# Designing a Nanobody Against the Toxin RelE

The target is the bacterial addiction module toxin RelE: MSFNIERTDKFSKSLKKLAKKYKNIKKDYQYLLEILNDKNHNAIQVTENIYKIRLQNSSNPKGKSSGFRVIYFFKTKADTLYLLDIFSKNEIDNVKAHKLIEMAKSCR

The starting nanobody, numbered sequentially along its chain, is: EVQLLESGGGLVQPGGSLRLSCAASGFTFSEHFMSWVRQAPGKGPEWVSGIDYLLGLEYYARSVEGRFTISRDNSKNTLYLQMNSLRAEDTAVYYCAKGRRNSISLNPNPFDHRGQGTLVTVSS

A model of the two together, with the target as the first chain:
Amino acid sequence: MSFNIERTDKFSKSLKKLAKKYKNIKKDYQYLLEILNDKNHNAIQVTENIYKIRLQNSSNPKGKSSGFRVIYFFKTKADTLYLLDIFSKNEIDNVKAHKLIEMAKSCR
Amino acid sequence: EVQLLESGGGLVQPGGSLRLSCAASGFTFSEHFMSWVRQAPGKGPEWVSGIDYLLGLEYYARSVEGRFTISRDNSKNTLYLQMNSLRAEDTAVYYCAKGRRNSISLNPNPFDHRGQGTLVTVSS
Repeated sequence: MSFNIERTDKFSKSLKKLAKKYKNIKKDYQYLLEILNDKNHNAIQVTENIYKIRLQNSSNPKGKSSGFRVIYFFKTKADTLYLLDIFSKNEIDNVKAHKLIEMAKSCR
Repeated sequence: EVQLLESGGGLVQPGGSLRLSCAASGFTFSEHFMSWVRQAPGKGPEWVSGIDYLLGLEYYARSVEGRFTISRDNSKNTLYLQMNSLRAEDTAVYYCAKGRRNSISLNPNPFDHRGQGTLVTVSS
């Protein structure tokens, strides 16, 4: 049921950057961890073991800006989820799969 | 060498309050996820609360949410747990647990390191 969550340095840098712009991101991040830890959630598989999940941006719930996108890698043998990156826009649609695979390999 | 020393436990009546402390040394306290874990007599360990160094995030088990408050003082290398509205089911040995630097574990078992614990008894 429960598993470990780890963050890459890239994820931590991205989250800190977003926190300067979006003052309520603390609540959004806490909600992300709840979703990932103990509930069925709506994640889109990007490639093998790499997923994208949409997270509401409570700092701008009705504005033209989209929510956050979170990319993670789930290593089933270790029961460990690696948070790879977070974005405030739909920018991941432009990232090639091989870059995401390279990020996941650094989690090994 | 990592050392964690819990204190502040004792006997308290239901509805009462206690504040636990954990003095930490041997690692960079300000860069680690820290947790409180408890073990009631004859039971397995139960994760209680955790505090992240990123964004100052606090996490609570549902059984203690709204009653317990975790905090840290990086200048004193000390972790705290303020326990309010205590109940008989909160009776346990409470342990301070150190997480890995980039790791968040809301259900730590096993722990990286933990102290010897401090006993909290809630009884009339």

Every structure and every shift in binding described here is a computational prediction, unconfirmed by measurement.

## The hydrophobic side chains of CDR2 and CDR3

The first design makes the changes Glu58Thr/Ile104Tyr in the binder. Glu58 has no stable contact with RelE, while Ile104 pairs its backbone with target Ile5 and rests against target Arg7 and Leu33. The prediction places this design level with the starting sequence, which remains the current lead. Tyr104 keeps the backbone hydrogen bond and lies against target Ile5 and Leu33, suggesting room for a ring. Thr58 stays unengaged, and binder Leu54 loses contact with target Leu15.

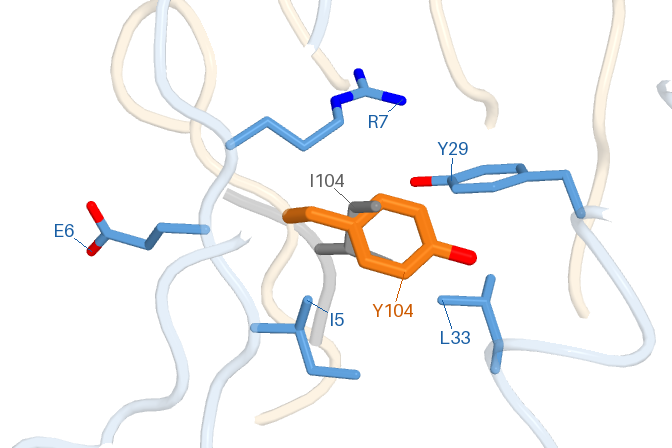
Ile104Tyr, with the old side chain gray, the new one orange, and target residues including Ile5, Arg7 and Leu33 blue. Only one of the repeated predictions is pictured each time, with dashes for its possible hydrogen bonds; the text counts only contacts that most of the models share.

Leu55Asp replaces a CDR2 leucine that sits against target Leu15. Predicted affinity turns out lower. No reliable binding pose emerges, but a likely cause is the cost of drawing a charged carboxylate out of water and against a nonpolar side chain.

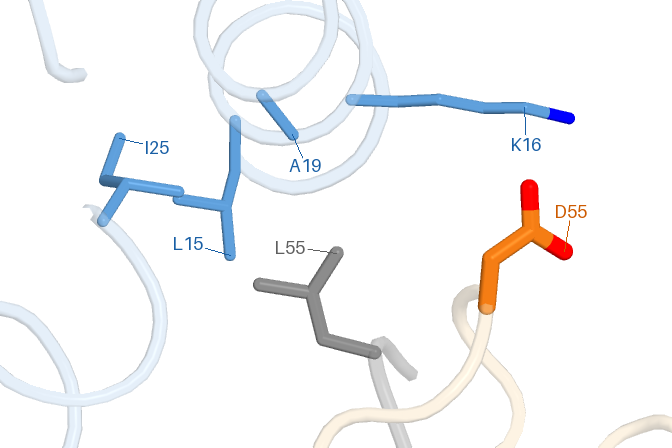
Leu55Asp beside target Leu15, Lys16, Ala19 and Ile25.

Leu55Pro/Ile104Leu alters both the binder's contact with target Leu15 and the isoleucine that meets target Ile5, Arg7 and Leu33. In this variant, modelled recognition of RelE is poorer. The pose is uncertain. Proline may distort CDR2, or leucine's different branching may fit CDR3 badly.

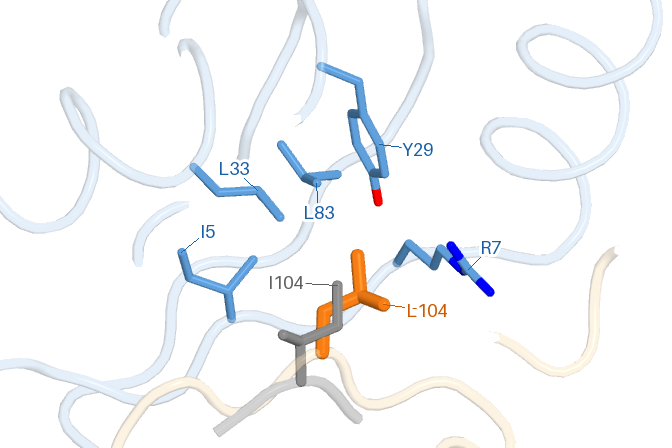
Ile104Leu among target Ile5, Arg7, Tyr29, Leu33 and Leu83.

## Around RelE's Arg7

Asp52Glu/Asn102Gln lengthens two binder side chains by a methylene each. Both original residues hold target Arg7, Asp52 through a salt bridge and Asn102 through a hydrogen bond between backbones. With these changes in place, the binder is predicted to underperform the current lead. Its placement is unresolved, but since charge is conserved, the added length may be at fault.

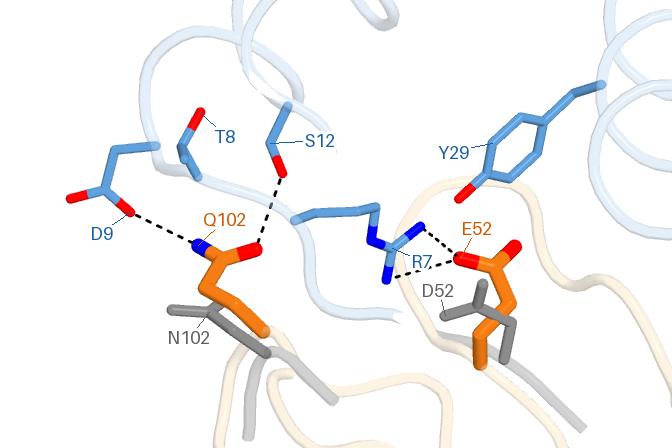
Asp52Glu/Asn102Gln near target Arg7, Asp9, Ser12 and Tyr29.

Asp52Leu/Asn102Tyr swaps the same two partners of target Arg7 for more hydrophobic residues. In the model, RelE is engaged far worse than by the current lead, and no dependable pose is found. Leucine cannot form the salt bridge, which is a plausible explanation, although the bulky tyrosine may contribute.

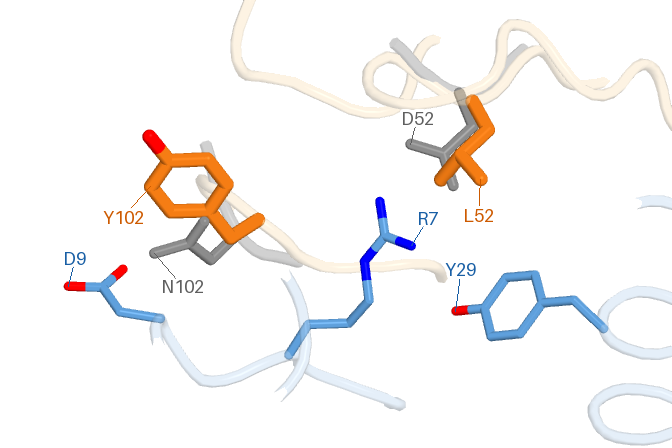
Asp52Leu/Asn102Tyr with target Arg7, Asp9 and Tyr29.

Tyr53Lys/Arg101His changes binder residues that only graze target Arg7 and Asp9, respectively. Given this pair, the model expects essentially unaltered binding, and the current lead stays. Neither new residue finds a steady partner, though binder Leu55 now reaches target Ala19. The original glancing contacts probably contribute little.

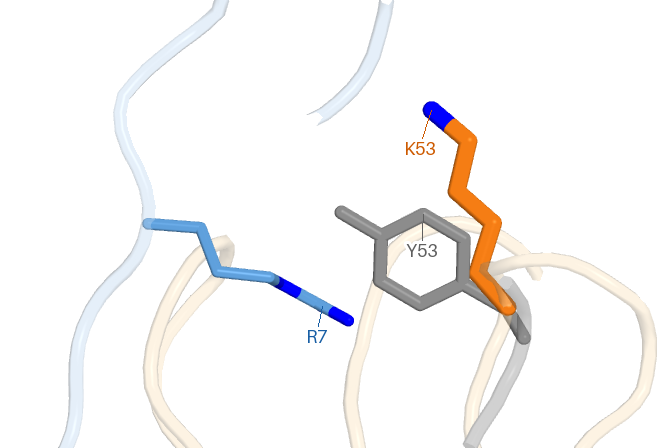
Tyr53Lys next to target Arg7.

## The helix from RelE's Lys26 to Asn37 and the neighboring strand

Leu57Ala trims a CDR2 side chain lying across target Lys26, Tyr29 and Gln30. The computed ranking puts this design above the current lead, and Ala57 is carried forward. Alanine still touches target Tyr29 and Gln30. Meanwhile, binder Asp52 gains a hydrogen bond to target Tyr29, and binder Tyr53 both leans on and hydrogen-bonds to target Arg7. The smaller side chain may let the loop settle closer, so that its neighbors make better contacts.

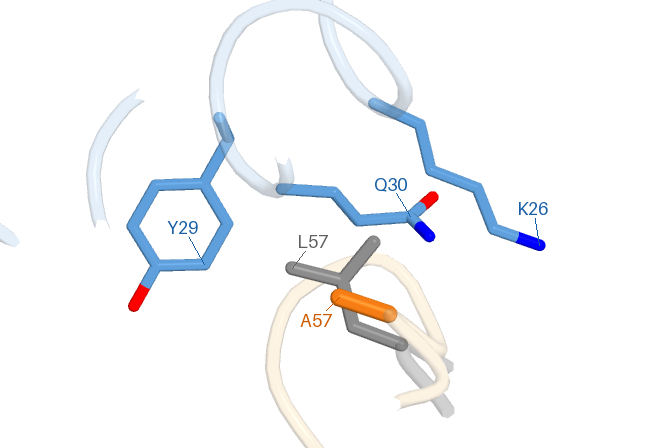
Leu57Ala facing target Lys26, Tyr29 and Gln30.

Asp52Asn neutralizes the binder aspartate, which now bonds to both Arg7 and Tyr29 of RelE. Computed affinity after this change is far lower, and no trustworthy pose results. Asparagine is nearly the same size and shape as aspartate, so this single change points to the negative charge as the feature that matters.

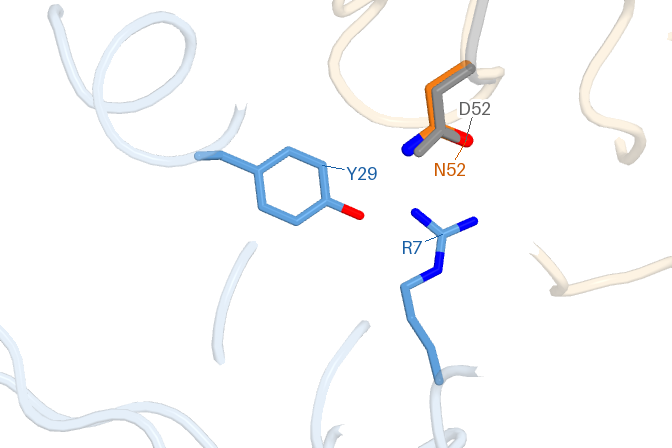
Asp52Asn, laid onto the earlier design's pose, with target Arg7 and Tyr29.

Glu58Thr/Asn102Gly involves two binder residues that hydrogen-bond through their backbones in the current lead, Glu58 to target Gln30 and Asn102 to target Arg7. Predicted recognition is intact but no better, so neither change is kept. Both bonds survive, presumably because neither needs a particular side chain.

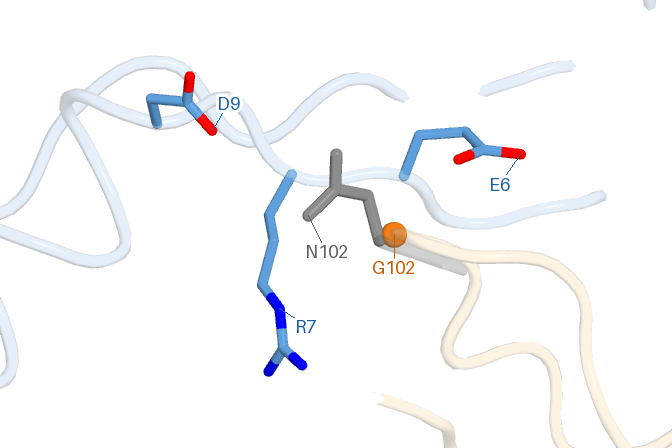
Asn102Gly alongside target Glu6, Arg7 and Asp9.

Glu58Thr/Leu106Arg combines the same change opposite target Gln30 with replacement of a CDR3 leucine that just brushes target Asn37. With both in place, the binder is expected to outperform the current lead, and both are retained. Thr58 preserves its backbone bond, while Arg106 lies along target Leu33 and forms a salt bridge with target Glu34. Binder Ser105 adds contacts with target Asn4 and the target Ile5 backbone. Arginine's long stem and charged tip seem suited to this mixed surface, although Leu106Arg is never tested alone.

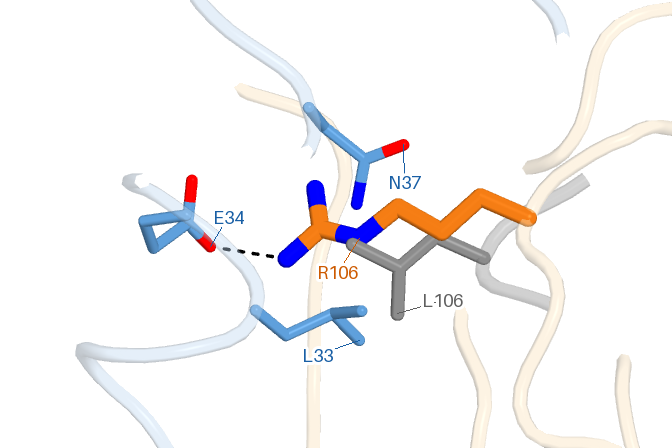
Leu106Arg with target Leu33, Glu34 and Asn37.

Gly56Asp/Pro108Leu replaces a binder glycine whose backbone bonds to target Lys26 and a proline with no lasting target contact. RelE is engaged about as well as before in the model, so the current lead stands. Asp56 keeps the backbone bond but gains no salt bridge to the lysine, and Leu108 finds no partner, which may explain the indifference.

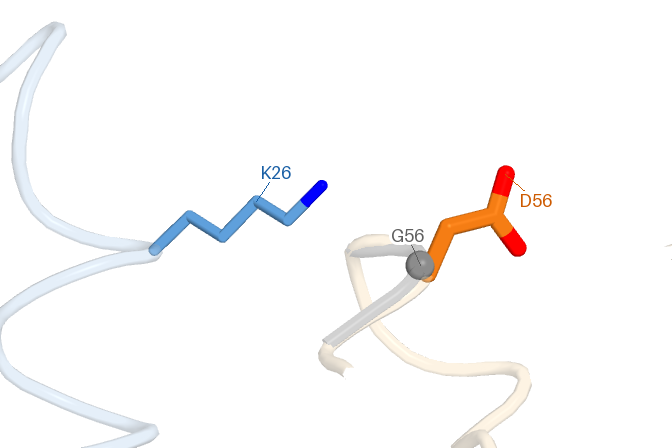
Gly56Asp beside target Lys26.

Asp52Ser/Ile104Leu changes the binder aspartate held by target Arg7 and Tyr29, together with the isoleucine set against target Ile5 and Arg7. Here the model expects greatly diminished binding and cannot place the nanobody with confidence. Loss of the carboxylate probably suffices, as it appears to in Asp52Asn, but a further cost from Leu104 cannot be excluded.

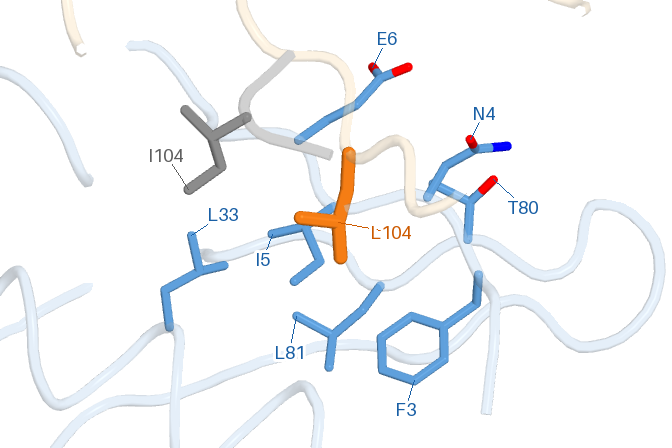
Ile104Leu, laid onto the earlier design's pose, among target residues including Phe3, Ile5 and Leu33.

Ile104Val removes one carbon from that same binder isoleucine at target Ile5 and Arg7. The calculation ranks it level with the current lead, and isoleucine stays. Val104 maintains the backbone pairing and both side-chain contacts, and also touches target Leu33. Both amino acids are β-branched and favor an extended backbone, which may make them interchangeable here.

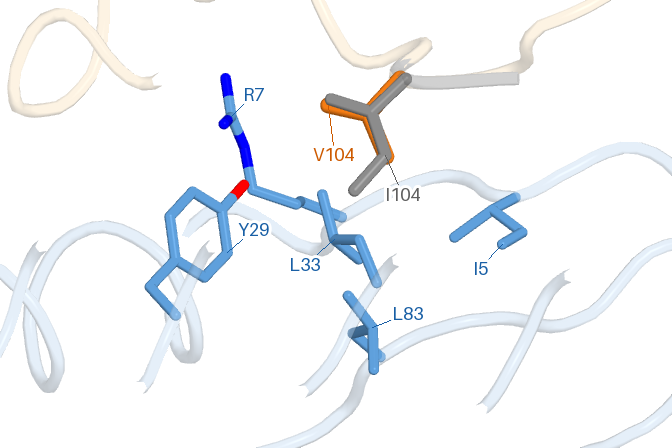
Ile104Val among target Ile5, Arg7, Tyr29, Leu33 and Leu83.

## The CDR2 turn and RelE's amino terminus

Gly56Asn/Pro110Gly changes the binder glycine bonded to target Lys26 and a CDR3 proline that makes no steady contact. Predicted affinity comes out higher, and this design becomes the current lead. Asn56 keeps the backbone bond, and Gly110 lightly touches target Asn4. Elsewhere, binder Leu55 reaches target Ile25, binder Ser105 pairs backbones with target Ile5, and binder Asn107 meets target Ser2, while binder Tyr53 loses its hydrogen bond to target Arg7. A more flexible CDR3 may follow RelE's strand more closely, but the effects of the two changes cannot be separated.

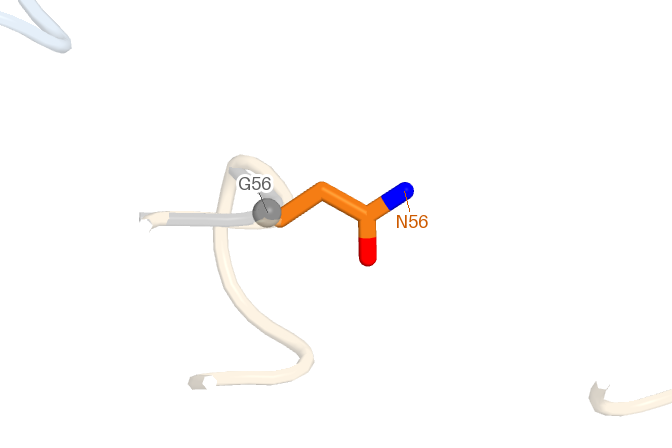
Gly56Asn, with no target residue near enough to be drawn.

Asn56Trp/Tyr59Leu replaces the binder asparagine at target Lys26 and a tyrosine resting on target Gln30 and Leu33. Modelled recognition in this variant is about the same, and the current lead is kept. Trp56 merely skims target Lys26 and Gln30, while Leu59 sits against target Leu33 and Glu34. Binder Ile104 loses contact with target Leu33, and binder Arg106 loses its salt bridge. The contacts do not explain why these losses cost so little.

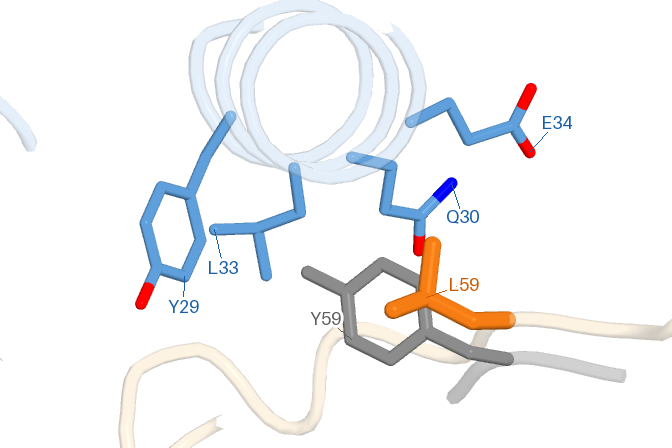
Tyr59Leu facing target Tyr29, Gln30, Leu33 and Glu34.

Leu55Val/Ser105His alters both binder loops. Leu55 nestles among target Leu15, Ile25, Lys26 and Tyr29, and Ser105 touches target Asn4 while hydrogen-bonding to the target Ile5 backbone. With this pair in place, the binder is predicted to fall short of the current lead. Val55 no longer reaches target Ile25, and His105 retains only the contact with target Asn4. Valine may be too short for its patch, histidine too bulky for close strand pairing, or both.

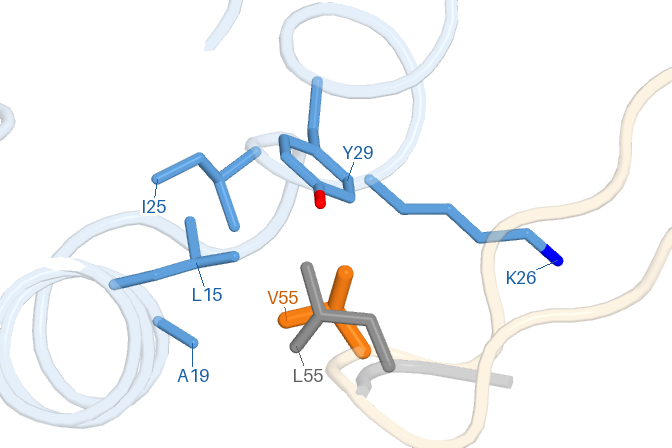
Leu55Val among target Leu15, Ala19, Ile25, Lys26 and Tyr29.

Tyr53Asp/Ala57Val changes a binder tyrosine in slight contact with target Arg7 and Ser12, and the alanine against target Tyr29 and Gln30. The model has RelE engaged worse than by the current lead. Yet Asp53 forms a salt bridge with target Arg7, Val57 adds contact with target Lys26, and CDR3 gains hydrogen bonds. Against this, binder Tyr59, Ile104 and Ser105 lose their packing with target Gln30, Ile5 and Asn4, respectively. Renewed bulk at position 57 may shift the binder, consistent with Leu57Ala, though Asp53 could also be responsible.

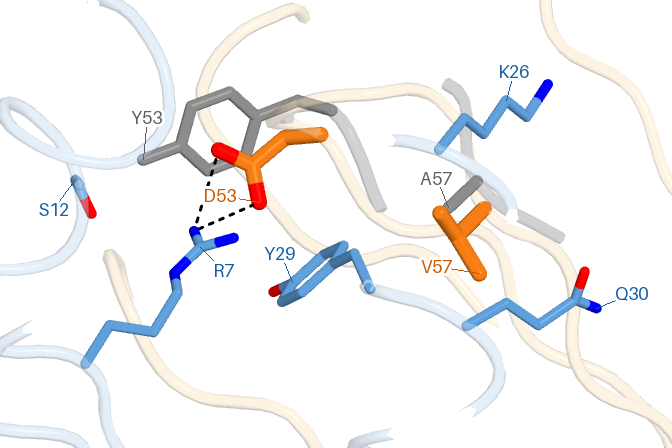
Tyr53Asp/Ala57Val with target Arg7, Ser12, Lys26, Tyr29 and Gln30.

## The whole interface

The best design overall carries Gly56Asn/Leu57Ala/Glu58Thr/Leu106Arg/Pro110Gly. It is predicted to bind far better than the starting nanobody, and its interface is modelled with moderate confidence.

Its sequence is: EVQLLESGGGLVQPGGSLRLSCAASGFTFSEHFMSWVRQAPGKGPEWVSGIDYLLNATYYARSVEGRFTISRDNSKNTLYLQMNSLRAEDTAVYYCAKGRRNSISRNPNGFDHRGQGTLVTVSS

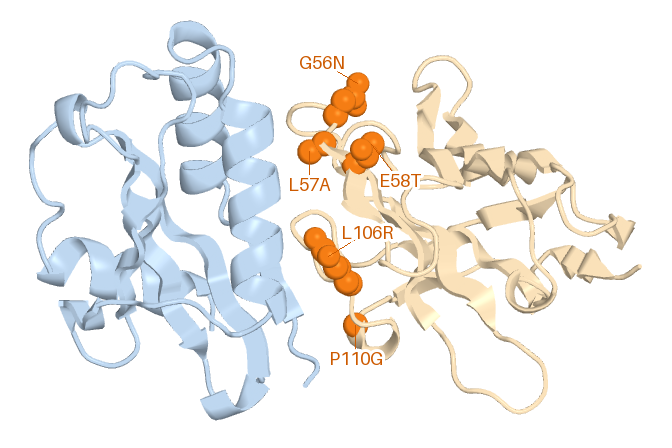
The final complex, with RelE pale blue, the binder pale orange, and side chains that differ from the start as orange spheres.

The predictions favor a binder that holds RelE with both CDR2 and CDR3. In CDR2, the clearest preference is for Asp52, paired with target Arg7 and Tyr29. Leucine at binder position 55 suits the nonpolar patch around target Leu15 and Ile25, helped by the neighboring Leu54, which is never varied. Position 57 does best with the small side chain of alanine, whereas positions 56 and 58 tolerate substitution.

In CDR3, the predictions favor backbone pairing of residues 102, 104 and 105 with target Arg7 and Ile5. Isoleucine, valine or tyrosine serves at binder position 104, and the best design keeps a small serine at 105. It also places Arg106 opposite target Glu34 and glycine at 110, though each enters only alongside another change.

Above all, the predictions argue against removing the charge at binder position 52. They also disfavor aspartate at 55 and leucine at 57. Paired changes cast more tentative doubt on glutamate at 52, aspartate at 53, proline or valine at 55, valine at 57, leucine at 104 and histidine at 105.